A computed mutation walk of an antibody Fv on the RNA chaperone Hfq

Target, the bacterial RNA chaperone Hfq (possibly one domain of it): MVKTKINIQDQYLNNVRREKAQVSVRLVSGVDLEGSLKAFDNFCVVLKSGDTYHLLYKHAIESVRPFTPLKKFEAIYENF

Starting binder, an antibody Fv with heavy chain (HC) and light chain (LC): VH: QVQLQESGPGLVAPSQSLSITCTVSGFSIRYKSANWVRQPPGKGLEWLGMILTNGDTAYNSALKSRLSISKDNSKSQVFLKMNSLHTDDTARYYCARFLWSRGAYWGQGTTLTVSS VL: DIVLTQSPASLSASVGETVTITCRASGNIYGELAWYQQKQGKSPQLLVYYASNLDDGVPSRFSGSGSGTQYSLKINSLQPDDFGSYYCQHYYYPPWTFGGGTKLEIK

Co-folded model of the target and the binder:
Amino acid sequence: MVKTKINIQDQYLNNVRREKAQVSVRLVSGVDLEGSLKAFDNFCVVLKSGDTYHLLYKHAIESVRPFTPLKKFEAIYENF
Amino acid sequence: QVQLQESGPGLVAPSQSLSITCTVSGFSIRYKSANWVRQPPGKGLEWLGMILTNGDTAYNSALKSRLSISKDNSKSQVFLKMNSLHTDDTARYYCARFLWSRGAYWGQGTTLTVSS
Amino acid sequence: DIVLTQSPASLSASVGETVTITCRASGNIYGELAWYQQKQGKSPQLLVYYASNLDDGVPSRFSGSGSGTQYSLKINSLQPDDFGSYYCQHYYYPPWTFGGGTKLEIK
Repeated sequence: MVKTKINIQDQYLNNVRREKAQVSVRLVSGVDLEGSLKAFDNFCVVLKSGDTYHLLYKHAIESVRPFTPLKKFEAIYENF
Repeated sequence: QVQLQESGPGLVAPSQSLSITCTVSGFSIRYKSANWVRQPPGKGLEWLGMILTNGDTAYNSALKSRLSISKDNSKSQVFLKMNSLHTDDTARYYCARFLWSRGAYWGQGTTLTVSS
Repeated sequence: DIVLTQSPASLSASVGETVTITCRASGNIYGELAWYQQKQGKSPQLLVYYASNLDDGVPSRFSGSGSGTQYSLKINSLQPDDFGSYYCQHYYYPPWTFGGGTKLEIK
């Protein structure tokens, strides 16, 4: 395994997906979306909200807030 | 524009079950979670539970053995069921839409009286 | 479960006074706290979310503050329309809970 520079964004989003966490996503516009993270890349996040898959551009996202703790993520990063 | 309207039986005997329906408009429960809260006469507010967009639920710890929350997205309805009713369950029951970056928007509530 | 301890349980004050209601959480809720006002016979109405943000249409004489486990709602220059009950509520991780309420009466 090649260890690269820590990318907190990728680590966080991967744990949201891996733990299948339901999240609230706040957009910079003030809009709240609720759903599950299905995919992401360098520029975008795909959020399933209800029956709809939203392609969200990362620059439009203010925060991603899971409804329950990300236990595996917190265990990895509690010693920041 | 956003409306939540609760409807229920009004009067129920002890030991029986409660079923209350919340009908929503102006938003979709496909995309937003819903909550239930109650208030006994002259007393404070008590959170009962929530249902997330995917159907996952969370409940008040003291009441969870008696509670069930479900929904029907196509009818825009959220359901509260409570078993083994006591007179202490007499209260006004509210449903609410909660936005995480903001607080709750409440229905007008429906009164349940548990009495012989 | 996080318990919210709200004080005082009741409060009497005159028009024009400034009052403060406190809400103490049994664990850190990271500012995920709302304040509601409830008039007799009515549904609760949101006043403050995220500890300090006023909801639309709420007069600026209301203010929320706090962090960690300690939160407060302040009402400056109390008006007759402000009497009623006030509740704090956390919305950190479920289960969610309300404070016990504060009944505000005008002298």

Structures and outcomes alike are computed here; none has been measured at the bench. Binder residues carry an HC or LC label and are numbered sequentially along each chain; residues without a label belong to Hfq.

The site is mostly strand and loop. One side is polar and partly acidic: D32, E34, S49, G50 and D51. The other combines a basic residue, R65, with the greasy F67 and its neighbours P66, T68 and P69. Q22, S24 and R26 lie among the contacts as well. In the starting model, HC R30 forms a salt bridge with D51, HC S33 hydrogen-bonds E34, and HC M50 and HC L52 pack on F67. HC W100 covers S24 and R65. From the light chain, E32 forms a salt bridge with R65, while Y93 spreads over R65, F67, T68 and P69. Each step below is compared with the current lead, which at first is this starting binder.

1. The HC S33A + LC Y92R variant is predicted to engage the target less strongly than the current lead, so the lead stays. HC S33 contacts E34 through both a backbone H-bond and a side-chain H-bond, and LC Y92 makes a backbone H-bond to R65. The variant's contacts are too uncertain to read. Alanine cannot make the side-chain H-bond, and arginine brings positive charge towards R65; either could plausibly contribute, but the pair does not separate them.

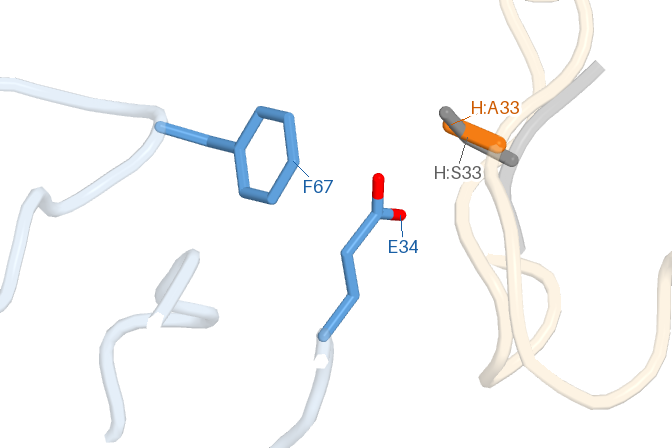
Close-up of HC S33A near target residues E34 and F67, with the old side chain in gray, the new one in orange and the target in blue. Dashes in these pictures mark polar contacts in a single prediction; the discussion ignores those that don't recur across predictions.

2. The model says HC S33A + HC L52A greatly weakens the interface with the target, and the lead is unchanged. HC S33 again stands to lose its side-chain H-bond to E34. HC L52 packs on Q22 and F67, and alanine offers much less hydrophobic surface there, which may be part of the cost. The new placement is not reliable enough to show what remains, or to divide the blame.

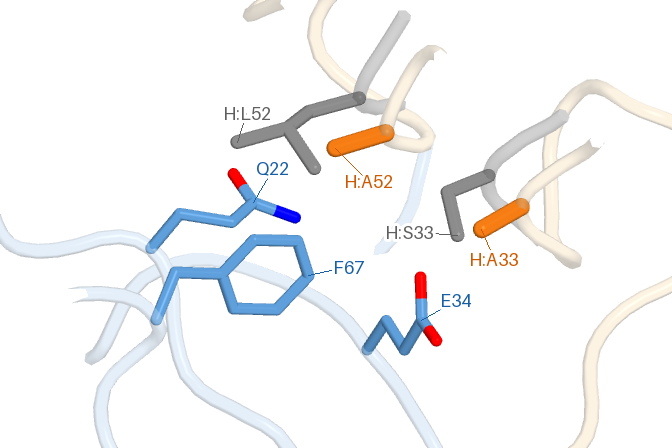
Close-up of HC L52A and HC S33A near target residues Q22, E34 and F67.

3. In the presence of HC K32Y + HC W100R, predicted binding to the target appears enhanced, and this variant becomes the current lead. HC Y32 keeps the side-chain H-bond to the backbone of D32 and adds packing on E34. HC W100 had packed on S24 and R65; HC R100 instead hydrogen-bonds S24, through both its side chain and backbone, and S63, while still packing on R65. The likely gain is polar bonding that tryptophan did not provide. HC L99 and HC S101 also pick up contacts with D32, and LC W96 reaches F67, so the credit is shared.

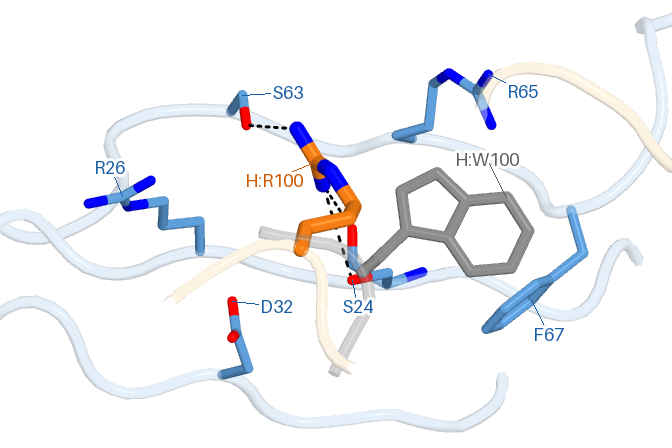
Close-up of HC W100R near target residues S24, R26, D32, S63, R65 and F67.

4. A quick pass on HC L52F + LC E32Y: the pair is predicted to hurt binding badly, and it is dropped. In the lead, HC L52 packs on Q22 and F67, and LC E32 holds a salt bridge with R65. Phenylalanine is still hydrophobic and tyrosine can still hydrogen-bond, so neither swap is an obvious mismatch. With no dependable placement for the new side chains, the contacts do not explain the drop.

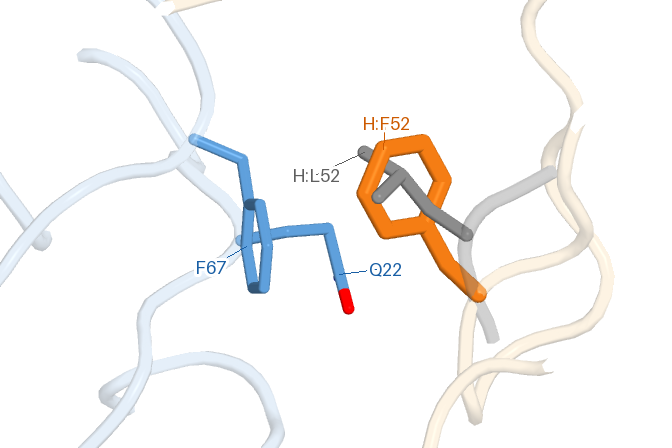
Close-up of HC L52F near target residues Q22 and F67.

5. HC Y32K + LC P94L, applied to this binder, yields a predicted tighter binder of the target and the new current lead. HC 32 returns to its original lysine, keeping the H-bond to the backbone of D32 but giving up the packing on E34. LC P94 had only a marginal contact with F67. LC L94 forms a backbone-to-backbone H-bond with F67 and packs on F67 and T68, and neighbouring LC Y93 now also touches P66. The added hydrophobic contact around F67 is the likelier source of the gain.

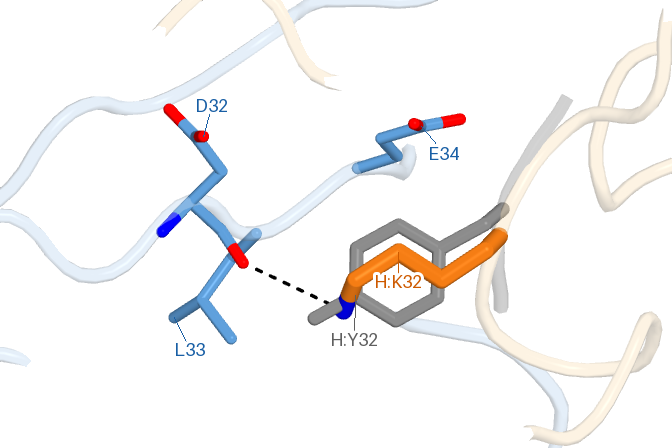
Close-up of HC Y32K near target residues D32, L33 and E34.

6. The LC Y92M + LC L94F variant is predicted to engage the target far less strongly than the current lead, which stands. LC Y92 makes a backbone H-bond to R65 and lays its ring against it; LC L94 has the F67 and T68 contacts just described. Methionine gives up the aromatic ring beside R65, a possible factor. The variant's contacts cannot be trusted, so the effect of the larger phenylalanine at LC 94 stays unresolved.

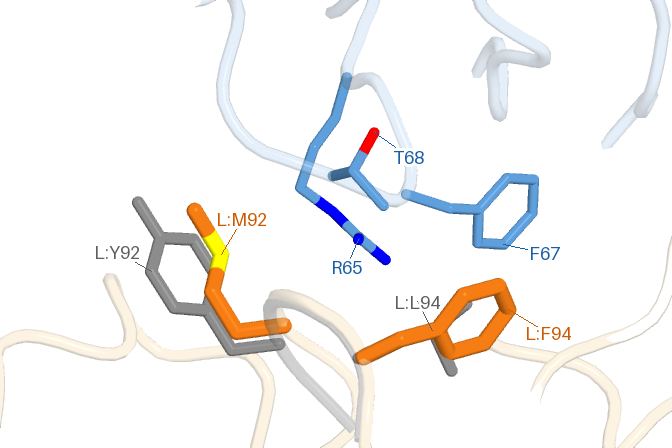
Close-up of LC L94F and LC Y92M near target residues R65, F67 and T68.

7. The model says LC Y50S + LC Y93Q greatly weakens the interface with the target, and the lead holds. LC S50 actually gains an H-bond to R26, where tyrosine made only slight contact. LC Y93, however, packs across R65, P66, F67, T68 and P69, and LC Q93 keeps only P69. Losing that broad aromatic surface probably outweighs the new H-bond. LC Y91 also loses its backbone H-bond to R65, and LC L94 its packing on T68.

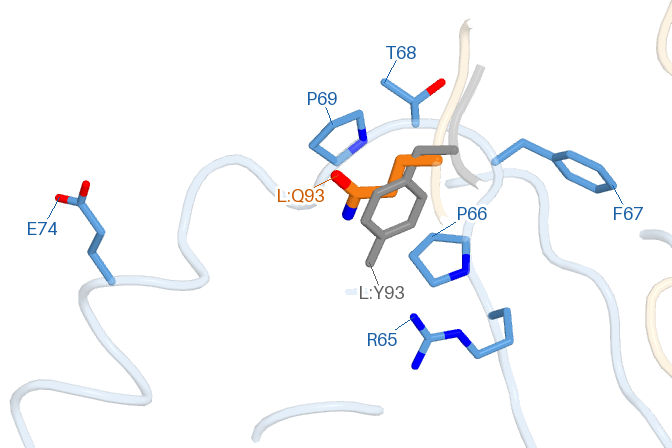
Close-up of LC Y93Q near target residues R65, P66, F67, T68, P69 and E74.

8. In the presence of HC N54H + LC Y92R, predicted binding to the target appears strongly diminished, and the lead is kept. HC N54 packs on Q22, while LC Y92 contacts R65 through its backbone and its ring. An arginine at LC 92 would set positive charge near positive charge, a plausible penalty. The new contacts are not resolved, so the histidine's share is unknown.

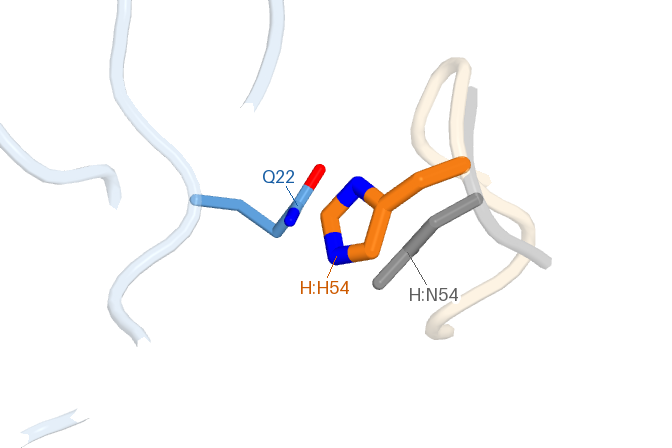
Close-up of HC N54H, laid onto the earlier design's pose, near target residue Q22.

9. A quick pass on HC T53I + HC R100Q + LC Y92F: the trio is predicted to be about binding-neutral, and the lead is not replaced. HC I53 packs on E34 and S49. HC Q100 packs on S24 but loses arginine's H-bonds to S24 and S63 and its packing on R65. It also removes a positive charge close to R65, which may offset some of that loss. LC F92 keeps both the backbone H-bond and the packing on R65, so the tyrosine hydroxyl seems dispensable here.

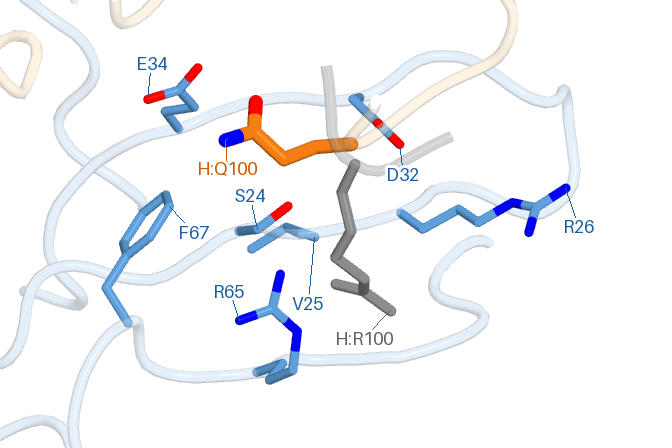
Close-up of HC R100Q near target residues S24, V25, R26, D32, E34, R65 and F67.

10. HC D56S + HC R100Y + LC Y93L, applied to this binder, yields a predicted much looser binder of the target, so the lead remains. HC D56 barely met Q22, and serine there has no steady contact. HC Y100 packs on S24 and F67 but drops the arginine's H-bonds. LC L93 keeps T68 and P69 while losing R65, P66 and F67. Leucine is hydrophobic but lacks tyrosine's broad ring, a reasonable partial explanation, though the three mutations are not separated.

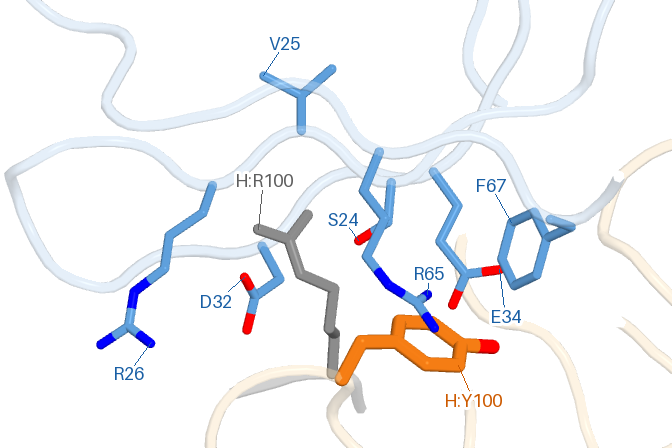
Close-up of HC R100Y near target residues S24, V25, R26, D32, E34, R65 and F67.

11. The HC N54H + LC Y93S variant is predicted to engage the target far less strongly than the current lead, which carries on. HC N54 packs on Q22, and LC Y93 covers the stretch from R65 to P69. Serine is too small to replace that aromatic surface, which probably matters. Neither new residue is placed reliably, and the histidine's effect cannot be isolated.

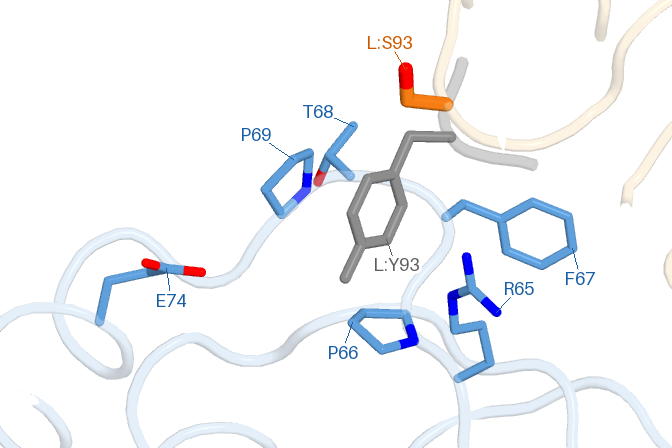
Close-up of LC Y93S near target residues R65, P66, F67, T68, P69 and E74.

12. The model says HC R30N + HC Y31T strengthens the interface with the target, and the variant becomes the current lead. HC N30 keeps the backbone-to-backbone H-bond with G50, packs on it, and exchanges the salt bridge with D51 for an H-bond. HC Y31 had packed on S49 and G50 and hydrogen-bonded T52; HC T31 makes only light contact with E34, S49 and G50. On paper this looks like a loss of contact, so the contacts do not account for the gain.

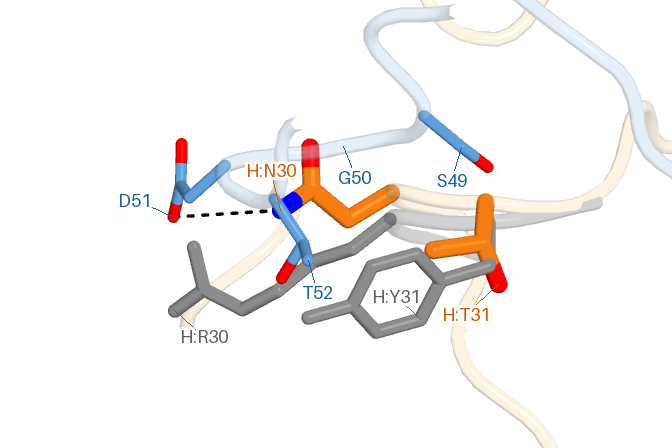
Close-up of HC Y31T and HC R30N near target residues S49, G50, D51 and T52.

13. In the presence of HC L52F + HC R102G + LC E32Y, predicted binding to the target appears enhanced, and this is the new current lead. HC F52 packs on Q22 and F67 just as leucine did. HC G102 has no steady contact, and arginine had little. LC Y32 replaces the salt bridge to R65 with an H-bond plus packing, and that added ring contact may help. HC N30 and HC T31 settle more closely on D51 and S49, while some contacts with Q22 and S24 disappear. Two of these mutations failed together in step 4, on a different background, so their value seems to depend on context.

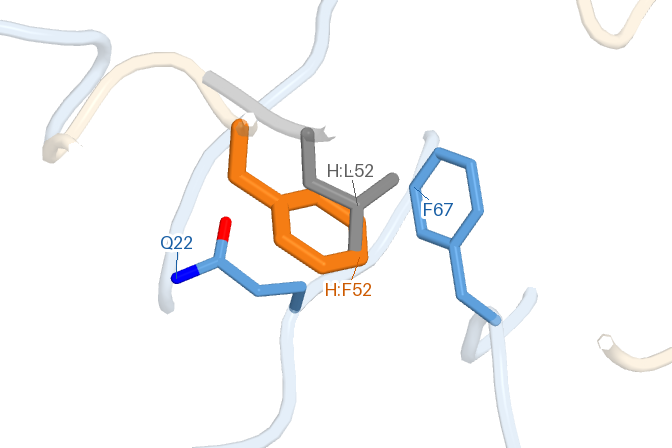
Close-up of HC L52F near target residues Q22 and F67.

14. A quick pass on HC R100W + LC L94A: the pair is predicted to hurt binding, and the lead stays. HC R100 now hydrogen-bonds S24 and the backbone of R65 and P66, and packs on S24, R65 and F67. HC W100 keeps none of this, making only a backbone H-bond to D32. LC A94 retains the backbone pairing with F67 but loses the packing on F67 and T68. Lost polar bonding at one position and lost hydrophobic surface at the other both fit the result. New backbone H-bonds from LC Y91 and LC Y92 to R65 evidently do not compensate.

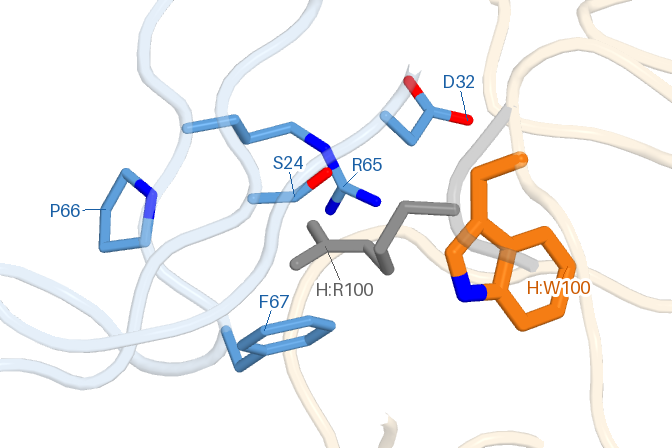
Close-up of HC R100W near target residues S24, D32, R65, P66 and F67.

15. HC N30R + HC T31Y, applied to this binder, yields a predicted much looser binder of the target, and the lead is retained. This pair restores the original residues. HC R30 keeps the backbone pairing with G50 but loses the packing on G50 and D51 and the H-bond to the backbone of D51. HC Y31 gains contact with T52 but loses the backbone H-bond to S49. The smaller pair may simply fit more closely against this loop.

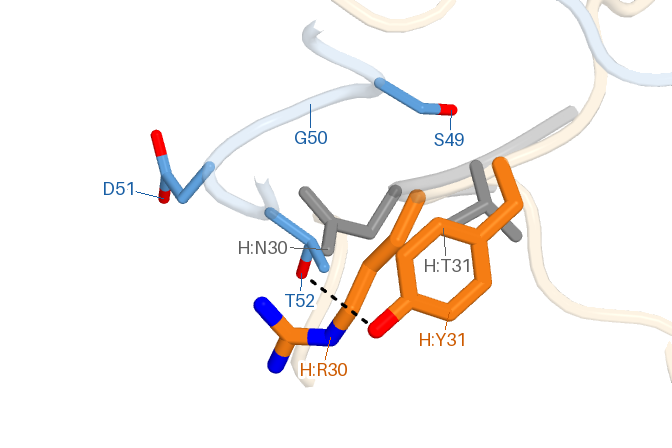
Close-up of HC N30R and HC T31Y near target residues S49, G50, D51 and T52.

16. The HC S33R + HC S101H variant is predicted to engage the target far less strongly than the current lead, which is not displaced. HC S33 bonds E34 through backbone and side chain; HC S101 does the same with D32 and packs on R26. Arginine and histidine are much bulkier than serine and may disturb these close contacts, despite the acidic neighbours. The new contacts are not resolved.

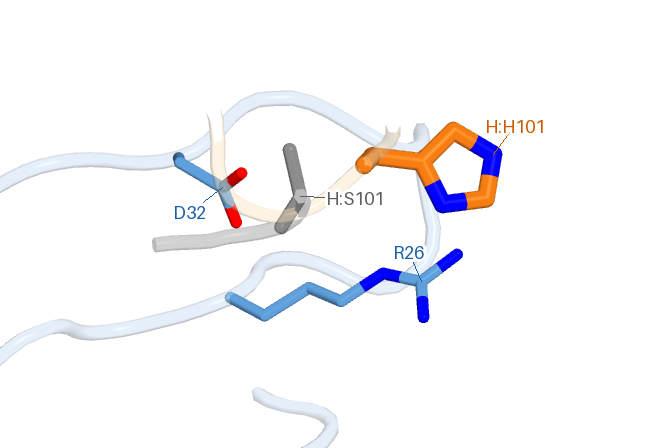
Close-up of HC S101H near target residues R26 and D32.

The best design overall is the lead from step 13, predicted to bind far better than the starting binder: VH: QVQLQESGPGLVAPSQSLSITCTVSGFSINTKSANWVRQPPGKGLEWLGMIFTNGDTAYNSALKSRLSISKDNSKSQVFLKMNSLHTDDTARYYCARFLRSGGAYWGQGTTLTVSS VL: DIVLTQSPASLSASVGETVTITCRASGNIYGYLAWYQQKQGKSPQLLVYYASNLDDGVPSRFSGSGSGTQYSLKINSLQPDDFGSYYCQHYYYLPWTFGGGTKLEIK

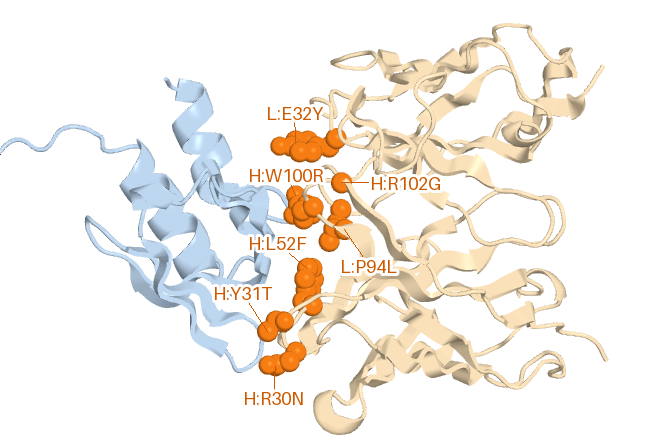
The whole final complex, with the target in pale blue, the binder in pale orange and the side chains that differ from the start as orange spheres.

What does this target want from a binder? Around F67, the predictions favor hydrophobic and aromatic surface. LC 93 should stay tyrosine: glutamine, leucine and serine all fall far behind, though always alongside other mutations. LC 94 favors leucine over the proline, phenylalanine and alanine tried, again in combinations. HC 52 needs a large hydrophobic residue; leucine and phenylalanine both serve, the latter depending on context, while alanine appears in a poor pair.

Near R65, an aromatic residue at LC 92 is favored. Phenylalanine is tolerated, whereas variants with arginine or methionine decline. LC Y32 works in the final design. HC 100 favors arginine for its polar bonds despite the nearby like charge; glutamine may be tolerated, and tryptophan looks poorer.

On the polar side, small residues suit the site. HC S33 and HC S101 reach E34 and D32, and the replacements tried there all sit in weakened variants. HC N30 + HC T31 is favored over arginine plus tyrosine in both directions of exchange, but only as a pair. HC N54 is best left alone, since histidine appears only in failed pairs. The things to avoid are trimming the surface over F67, adding positive charge at LC 92, and putting bulk in place of the small heavy-chain serines.